Scientist: The target is the [ribosomal protein bS18]-alanine N-acetyltransferase from Amylibacter, with this sequence: MDTARLAEIHAACFETPRPWSAVEFDALLASKAVFICQKPDGFIMGRIVADEAELLTIAVLPKAQRNGIGSQLMQAFETQVSDGNVGRVFLEVSAENAAAIALYHKFGFEQAGLRHGYYSTPERKKADALVMVKHQSN

The starting design is a 64-residue minibinder: MKISEEYLKYPWEDKNGNQFYIYRAEVDGEVRYYLKEAGQPALHELTEEELLAILKKYNIKRVP

How does it sit on the target?

Colleague: The prediction cannot place it with any confidence. All the structures and binding outcomes here are computed by a model, and none is measured in an experiment.

Scientist: What happens when the binder takes three swaps, Gln19 to Ile, Val31 to Ile and Ala38 to Gly?

Colleague: It is predicted to bind far better and becomes the reference, the best design so far, on which new swaps are made. It now has a defined position. Ile19, on the binder's second strand, rests against the target's Tyr118, a natural partner for a hydrocarbon side chain. Gly38, in a loop, grazes the target's Tyr118 and Tyr119, while Ile31, on the third strand, makes no lasting contact. Better packing and a roomier loop may both help, but no single swap can take the credit.

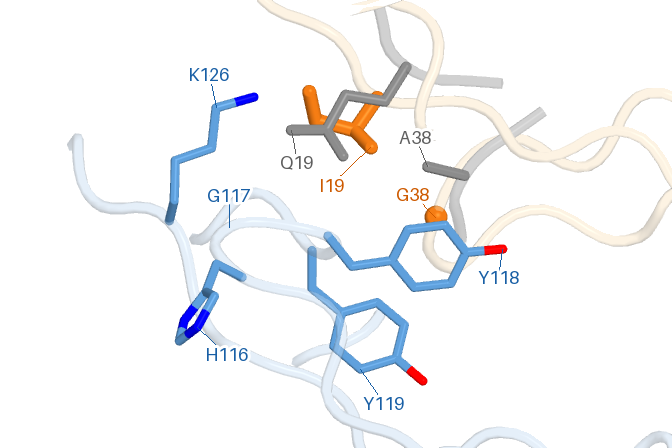
Gln19 to Ile and Ala38 to Gly near the target's Tyr118 and Tyr119, with old side chains in gray, new ones in orange and target residues in blue. In every panel, a dashed line is a polar contact in that particular model; some don't hold up in repeat predictions, and the text doesn't count them.

Scientist: And Tyr21 to Phe, Tyr23 to Val and Lys36 to Arg together?

Colleague: Computed binding goes down sharply, and the placement becomes uncertain. In the reference, both tyrosines sit on the second strand. Tyr21 lies against the target's Arg115 and Tyr118, while Tyr23 meets its Phe90 and Arg115 and hydrogen bonds to that arginine. Lys36, on the third strand, forms salt bridges with the target's Glu54 and Glu92, close to its positive Arg47. The swaps remove the hydroxyls, lose a ring and enlarge the charged group, and any of these could be responsible.

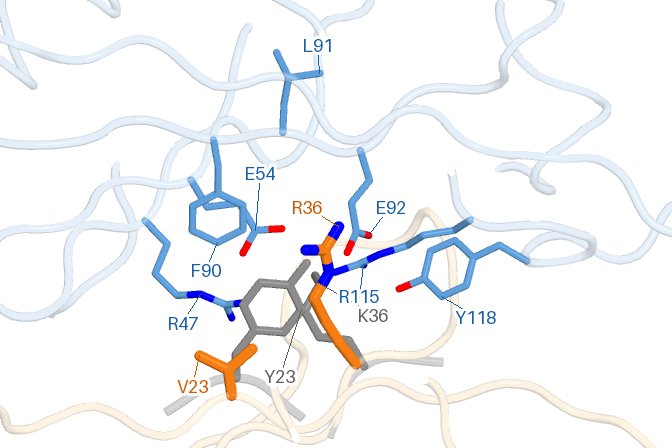
Lys36 to Arg and Tyr23 to Val, laid onto the reference pose, with the target's Glu54, Phe90, Glu92 and Arg115.

Scientist: What about Lys36 to Thr alone?

Colleague: That scores far below the reference, with no reliable binding position. Threonine is short and neutral, so it cannot replace the salt bridges to the target's Glu54 and Glu92. Those probably outweigh any repulsion between the lysine and the target's Arg47.

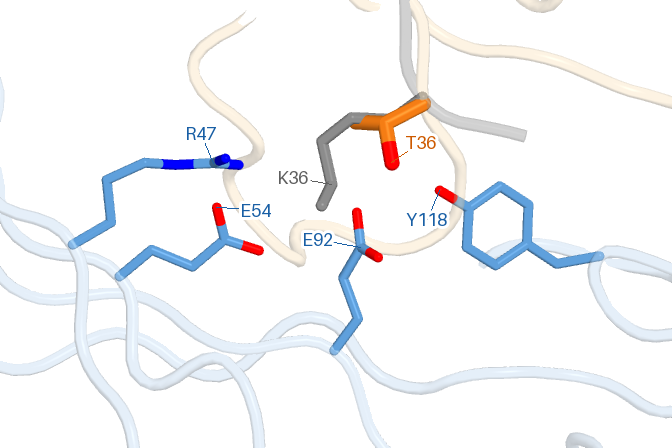
Lys36 to Thr, laid onto the reference pose, with the target's Arg47, Glu54 and Glu92.

Scientist: How does Ala25 to Val with Pro41 to Tyr fare?

Colleague: The calculation strongly disfavors it and no longer settles on a pose. Ala25, on the second strand, only brushes the target's Val49, but Pro41, in a loop, nestles against the target's Trp20, Glu24 and Leu28. Tyrosine may be too large there, or leave the loop too flexible, though the valine could also contribute.

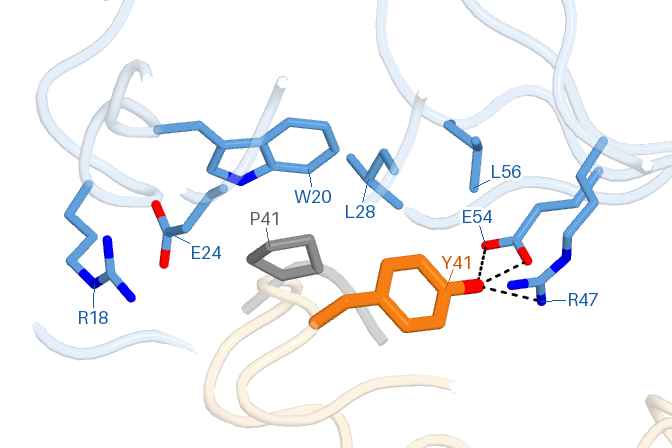
Pro41 to Tyr near the target's Trp20, Glu24 and Leu28.

Scientist: Suppose Tyr23 to Phe is paired with Tyr34 to Phe.

Colleague: The design is predicted to bind much worse, and its position is unresolved. Tyr34, on the third strand, normally leans on the target's Arg47 and Val49. Both rings remain, so at least one hydroxyl appears to matter. Tyr23's hydrogen bond to the target's Arg115 makes it the likelier candidate, but the pair doesn't prove that.

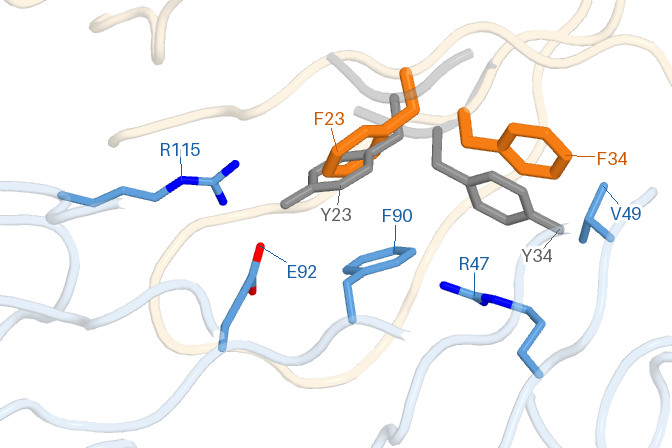
Tyr23 to Phe and Tyr34 to Phe, laid onto the reference pose, with the target's Arg47, Val49, Phe90 and Arg115.

Scientist: What does Leu43 to Met do?

Colleague: Computed binding falls steeply, and the model is unsure where the binder goes. Leu43, in a loop, sits against Ala27 and Leu28 on a target helix. Methionine is also hydrophobic, but unbranched and more flexible, so this patch may depend on leucine's shape.

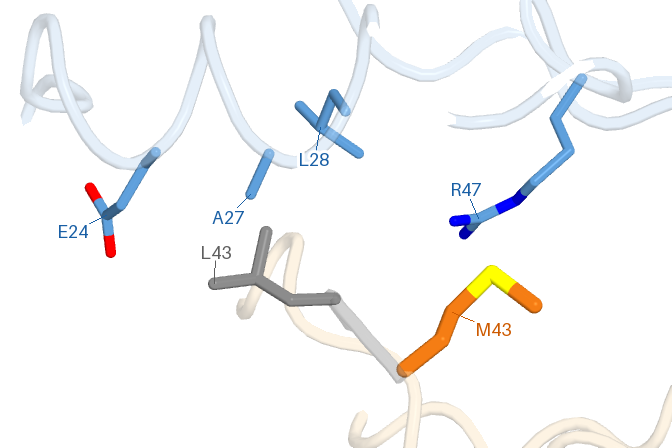
Leu43 to Met beside the target's Ala27 and Leu28.

Scientist: And Gln40 to Lys?

Colleague: It is predicted to bind better, so Lys40 joins the reference. In this loop, the glutamine hydrogen bonds to the target's Arg18. The lysine gives up that bond and puts a positive charge near the arginine. That would ordinarily be a cost, so the contacts don't explain the gain.

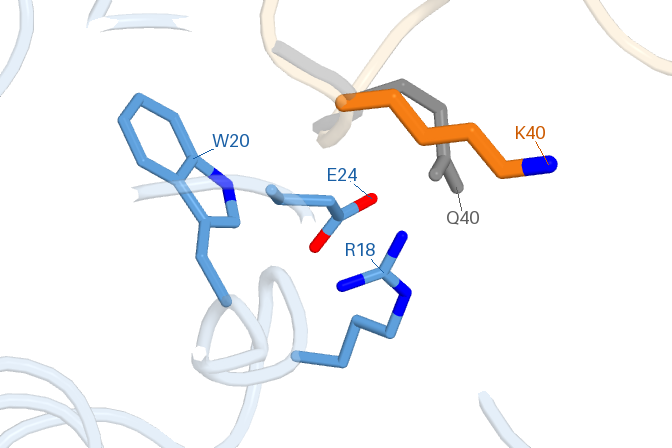
Gln40 to Lys with the target's Arg18, Trp20 and Glu24.

Scientist: What comes of Ile19 to Arg with Ala42 to Pro?

Colleague: The pair scores well below the reference, a large drop. Arg19 keeps the contact with the target's Tyr118 and adds a hydrogen bond to its His116 backbone, but approaches its positive Lys126. Pro42, in a loop, keeps alanine's backbone hydrogen bond to the target's Arg47 and gains packing against Arg47 and Leu56. Charge repulsion or a strained loop might outweigh the added contacts.

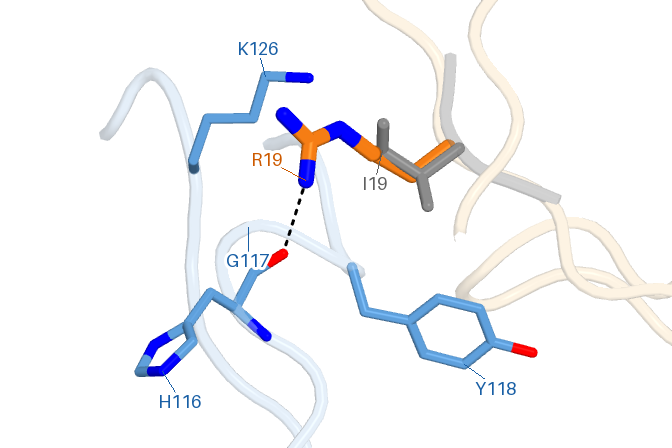
Ile19 to Arg with the target's His116, Tyr118 and Lys126.

Scientist: How about Tyr21 to Leu?

Colleague: It is heavily disfavored by the calculation, which finds no dependable placement. Tyrosine offers a flat ring and a polar tip beside the target's Arg115 and Tyr118. Leucine has neither, so hydrophobic bulk alone seems insufficient.

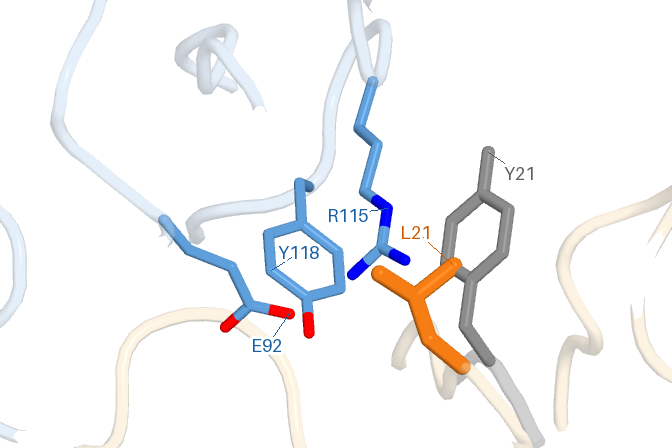
Tyr21 to Leu, laid onto the reference pose, with the target's Arg115 and Tyr118.

Scientist: And Gly38 to Leu?

Colleague: Predicted binding is far worse, and the pose becomes uncertain. Glycine's contact with the target's Tyr118 and Tyr119 is light, but that need not mean there is spare room. Leucine may crowd those rings, or resist a loop conformation that glycine adopts easily.

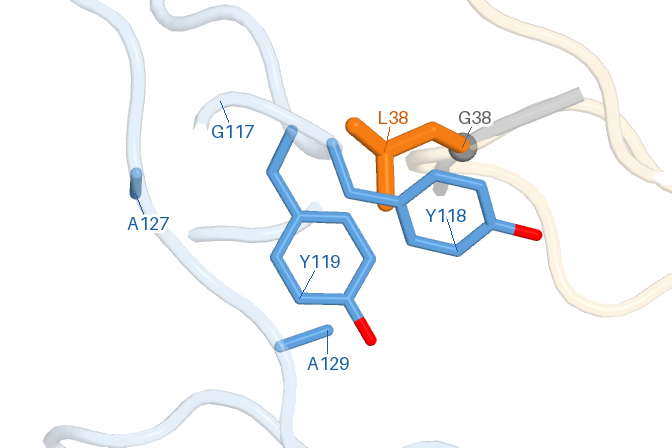
Gly38 to Leu, laid onto the reference pose, with the target's Tyr118 and Tyr119.

Scientist: What if Tyr34 to Arg comes with Pro41 to Lys?

Colleague: Computed binding drops a long way, leaving no trustworthy pose. The ring against the target's Arg47 and Val49 goes, as does the proline against its Trp20, Glu24 and Leu28. Flexible, charged chains probably fit these surfaces poorly, and Arg34 could repel the target's Arg47, but the effects can't be separated.

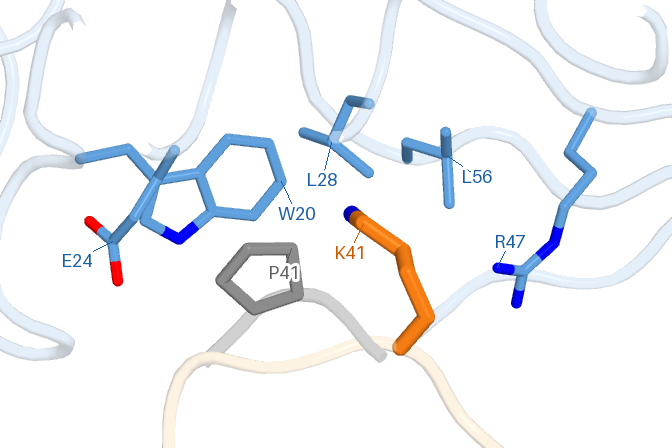
Pro41 to Lys near the target's Trp20, Glu24 and Leu28.

Scientist: What is the result of Lys40 to Leu?

Colleague: It scores far below the reference. Leucine removes the like-charge pairing with the target's Arg18 and rests against that residue instead. That looks harmless, so the contacts leave the loss unexplained. The position may prefer a polar side chain.

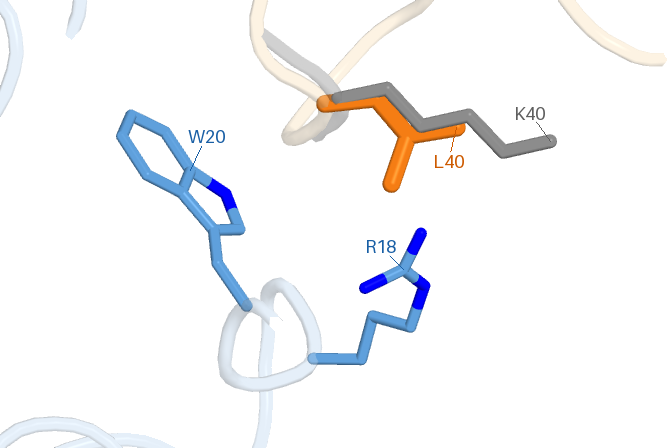
Lys40 to Leu with the target's Arg18 and Trp20.

Scientist: Take Tyr21 to Lys, Glu26 to Lys and Leu43 to Ile.

Colleague: That design is predicted to bind far worse and can't be placed reliably. Lys21 puts a positive charge where a ring lay against the target's Arg115. Ile43 shifts the side chain's branch at the patch formed by the target's Ala27 and Leu28. Lys26 reverses a charge on the second strand that only skims the target's Ala50. Positions 21 and 43 are the stronger suspects, since each is sensitive to a single swap.

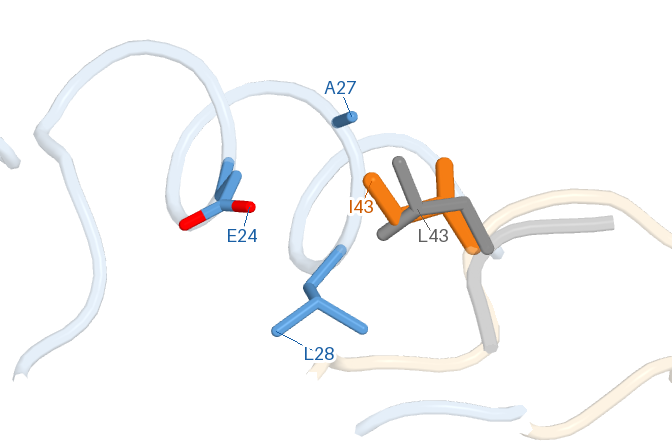
Leu43 to Ile beside the target's Ala27 and Leu28.

Scientist: And Ser4 to Thr with Ile54 to Thr?

Colleague: Computed binding goes up, and both swaps carry forward into the reference. Position 4 is in a loop and position 54 is in the binder's second helix. Neither holds a contact with the target before or after, so the interface offers no explanation. An effect on the binder's own fold is possible.

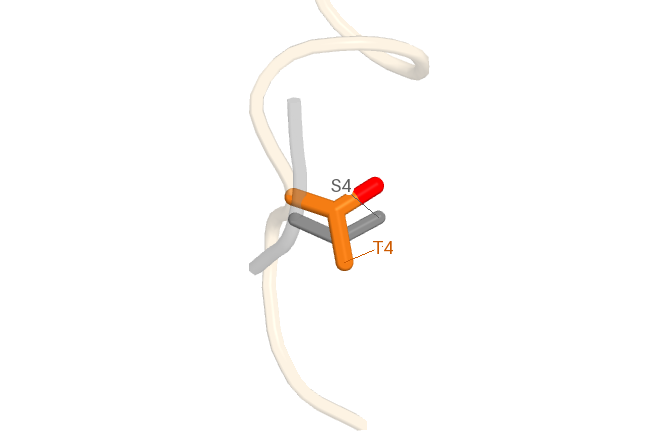
Ser4 to Thr, with no target residue close enough to be drawn.

Scientist: What happens with Lys40 to Trp?

Colleague: The calculation disfavors it by a wide margin. Instead of lying near the target's Arg18, the tryptophan lies against its Trp20, Glu24 and Leu28, the patch that the binder's Pro41 uses. Pro41 gains contact with the target's Leu56 but loses Glu24. The binder's Tyr34 also loses the target's Arg47, and Lys36 loses a backbone hydrogen bond to the target's Tyr118. The big ring seems to gain its contacts by displacing others.

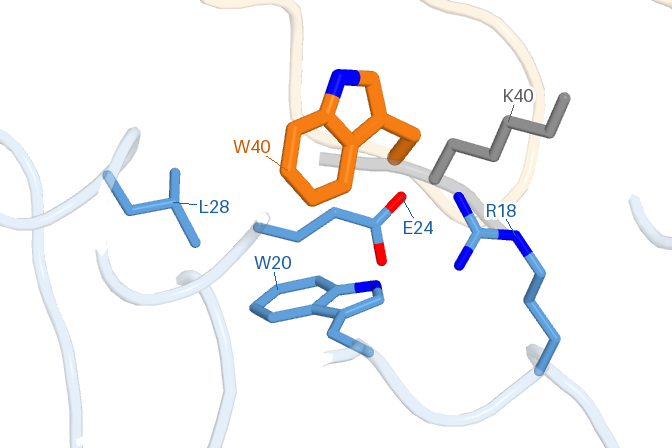
Lys40 to Trp with the target's Arg18, Trp20, Glu24 and Leu28.

Scientist: How does Ile19 to Phe with Val27 to Ile compare?

Colleague: It is predicted to bind worse. Phe19 keeps the target's Tyr118 and also reaches its Gly117. On the same strand, Ile27 presses against the target's Val49, which valine only grazes. The extra packing doesn't account for a loss, though either larger side chain might disturb the fit.

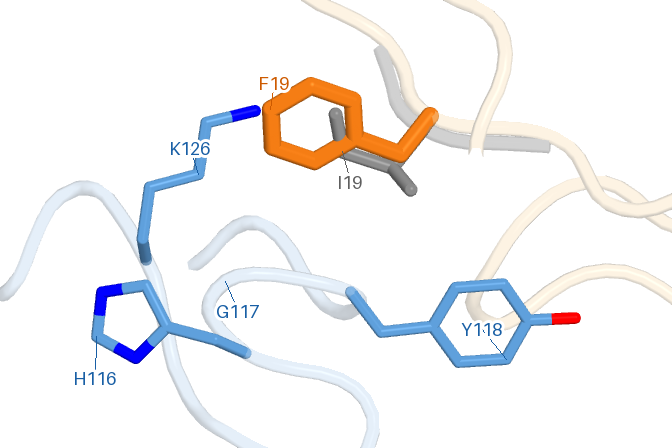
Ile19 to Phe with the target's Gly117 and Tyr118.

Scientist: And Phe20 to Tyr?

Colleague: Computed binding is about the same, and the reference keeps phenylalanine. Although this residue lies between the binder's Ile19 and Tyr21, neither version makes lasting contact with the target. Side chains alternate faces along a strand, so it probably points away.

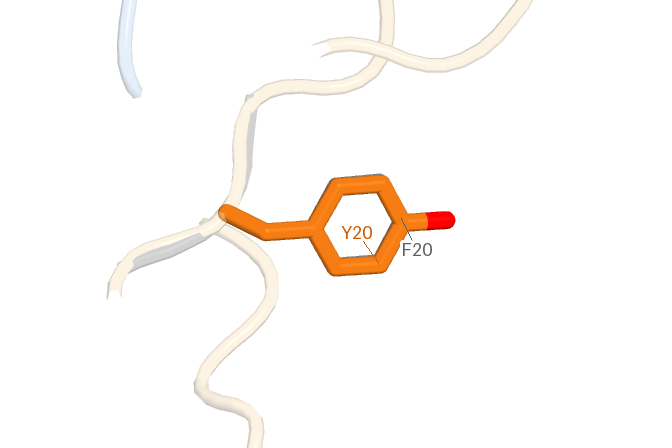
Phe20 to Tyr, with no target residue close enough to be drawn.

Scientist: What about Glu37 to Arg?

Colleague: It scores below the reference. Either residue, on the third strand, makes only glancing contact with the target's Tyr118. However, the binder's Lys36 loses its backbone hydrogen bond to that tyrosine, while Lys40 comes to rest against the target's Arg18. The charge reversal may shift this stretch of the binder.

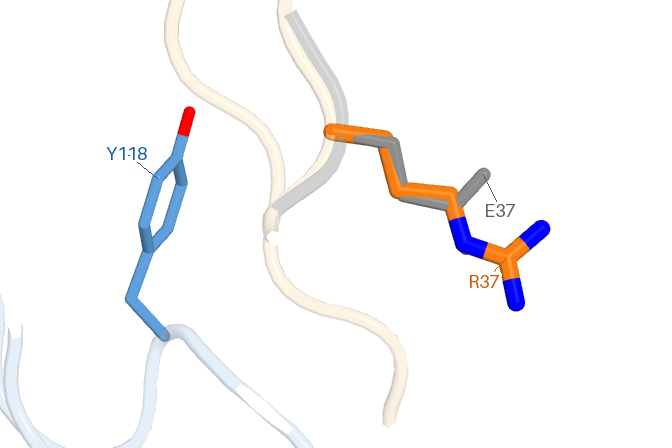
Glu37 to Arg beside the target's Tyr118.

Scientist: And Gly39 to Val?

Colleague: Computed binding goes down greatly, and no pose stands out. Gly39, in a loop, makes a backbone hydrogen bond to the target's Trp20. Valine's branched side chain could obstruct that close approach or restrict the turn.

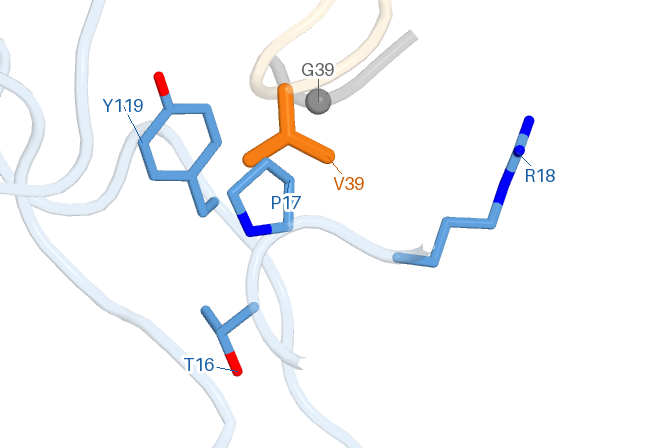
Gly39 to Val, laid onto the reference pose, with the target's Pro17, Arg18 and Tyr119.

Scientist: Which design is best overall?

Colleague: The one carrying Thr4, Ile19, Ile31, Gly38, Lys40 and Thr54. It is predicted to bind far better than the start, with a confidently modelled interface. Its sequence is: MKITEEYLKYPWEDKNGNIFYIYRAEVDGEIRYYLKEGGKPALHELTEEELLATLKKYNIKRVP

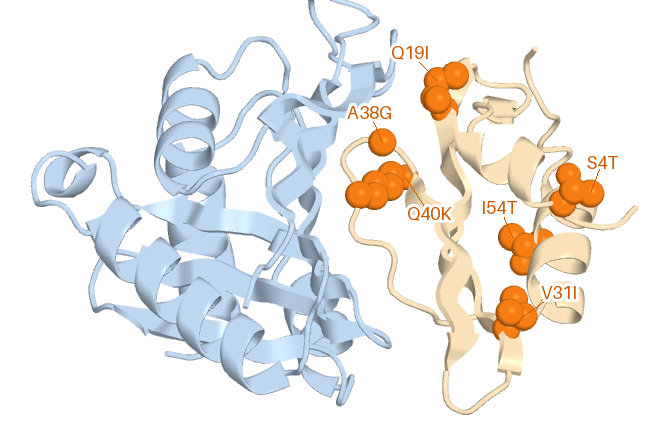
The whole final complex, with the target in pale blue, the binder in pale orange and side chains that differ from the start as orange spheres.

Scientist: So what does this target want from a binder?

Colleague: The predictions favor a closely fitted set of strand and loop residues. On the strands, they favor Lys36 for the target's Glu54 and Glu92, Ile19 against its Tyr118, and tyrosines at 21, 23 and 34. Tyr21 meets the target's Arg115 and Tyr118, and Tyr34 its Arg47 and Val49. Tyr23 meets its Phe90 and, in the final model, hydrogen bonds to its Glu52. The support for positions 19, 23 and 34 comes only from combined swaps.

In the loop, they favor glycines at 38 and 39, lysine at 40, a compact proline at 41 against the target's Trp20, Glu24 and Leu28, and leucine at 43 against its Ala27 and Leu28. Backbone hydrogen bonds complete the interface, running from the binder's Gly17, Lys36, Gly39 and Ala42 to the target's Lys126, Tyr118, Trp20 and Arg47, respectively.

They disfavor bulk at the loop glycines, large hydrophobic residues at 40, arginine at 37, and giving up Lys36 or Tyr21. Even methionine for Leu43 is costly in the calculation, and added contacts are no guarantee of better predicted binding.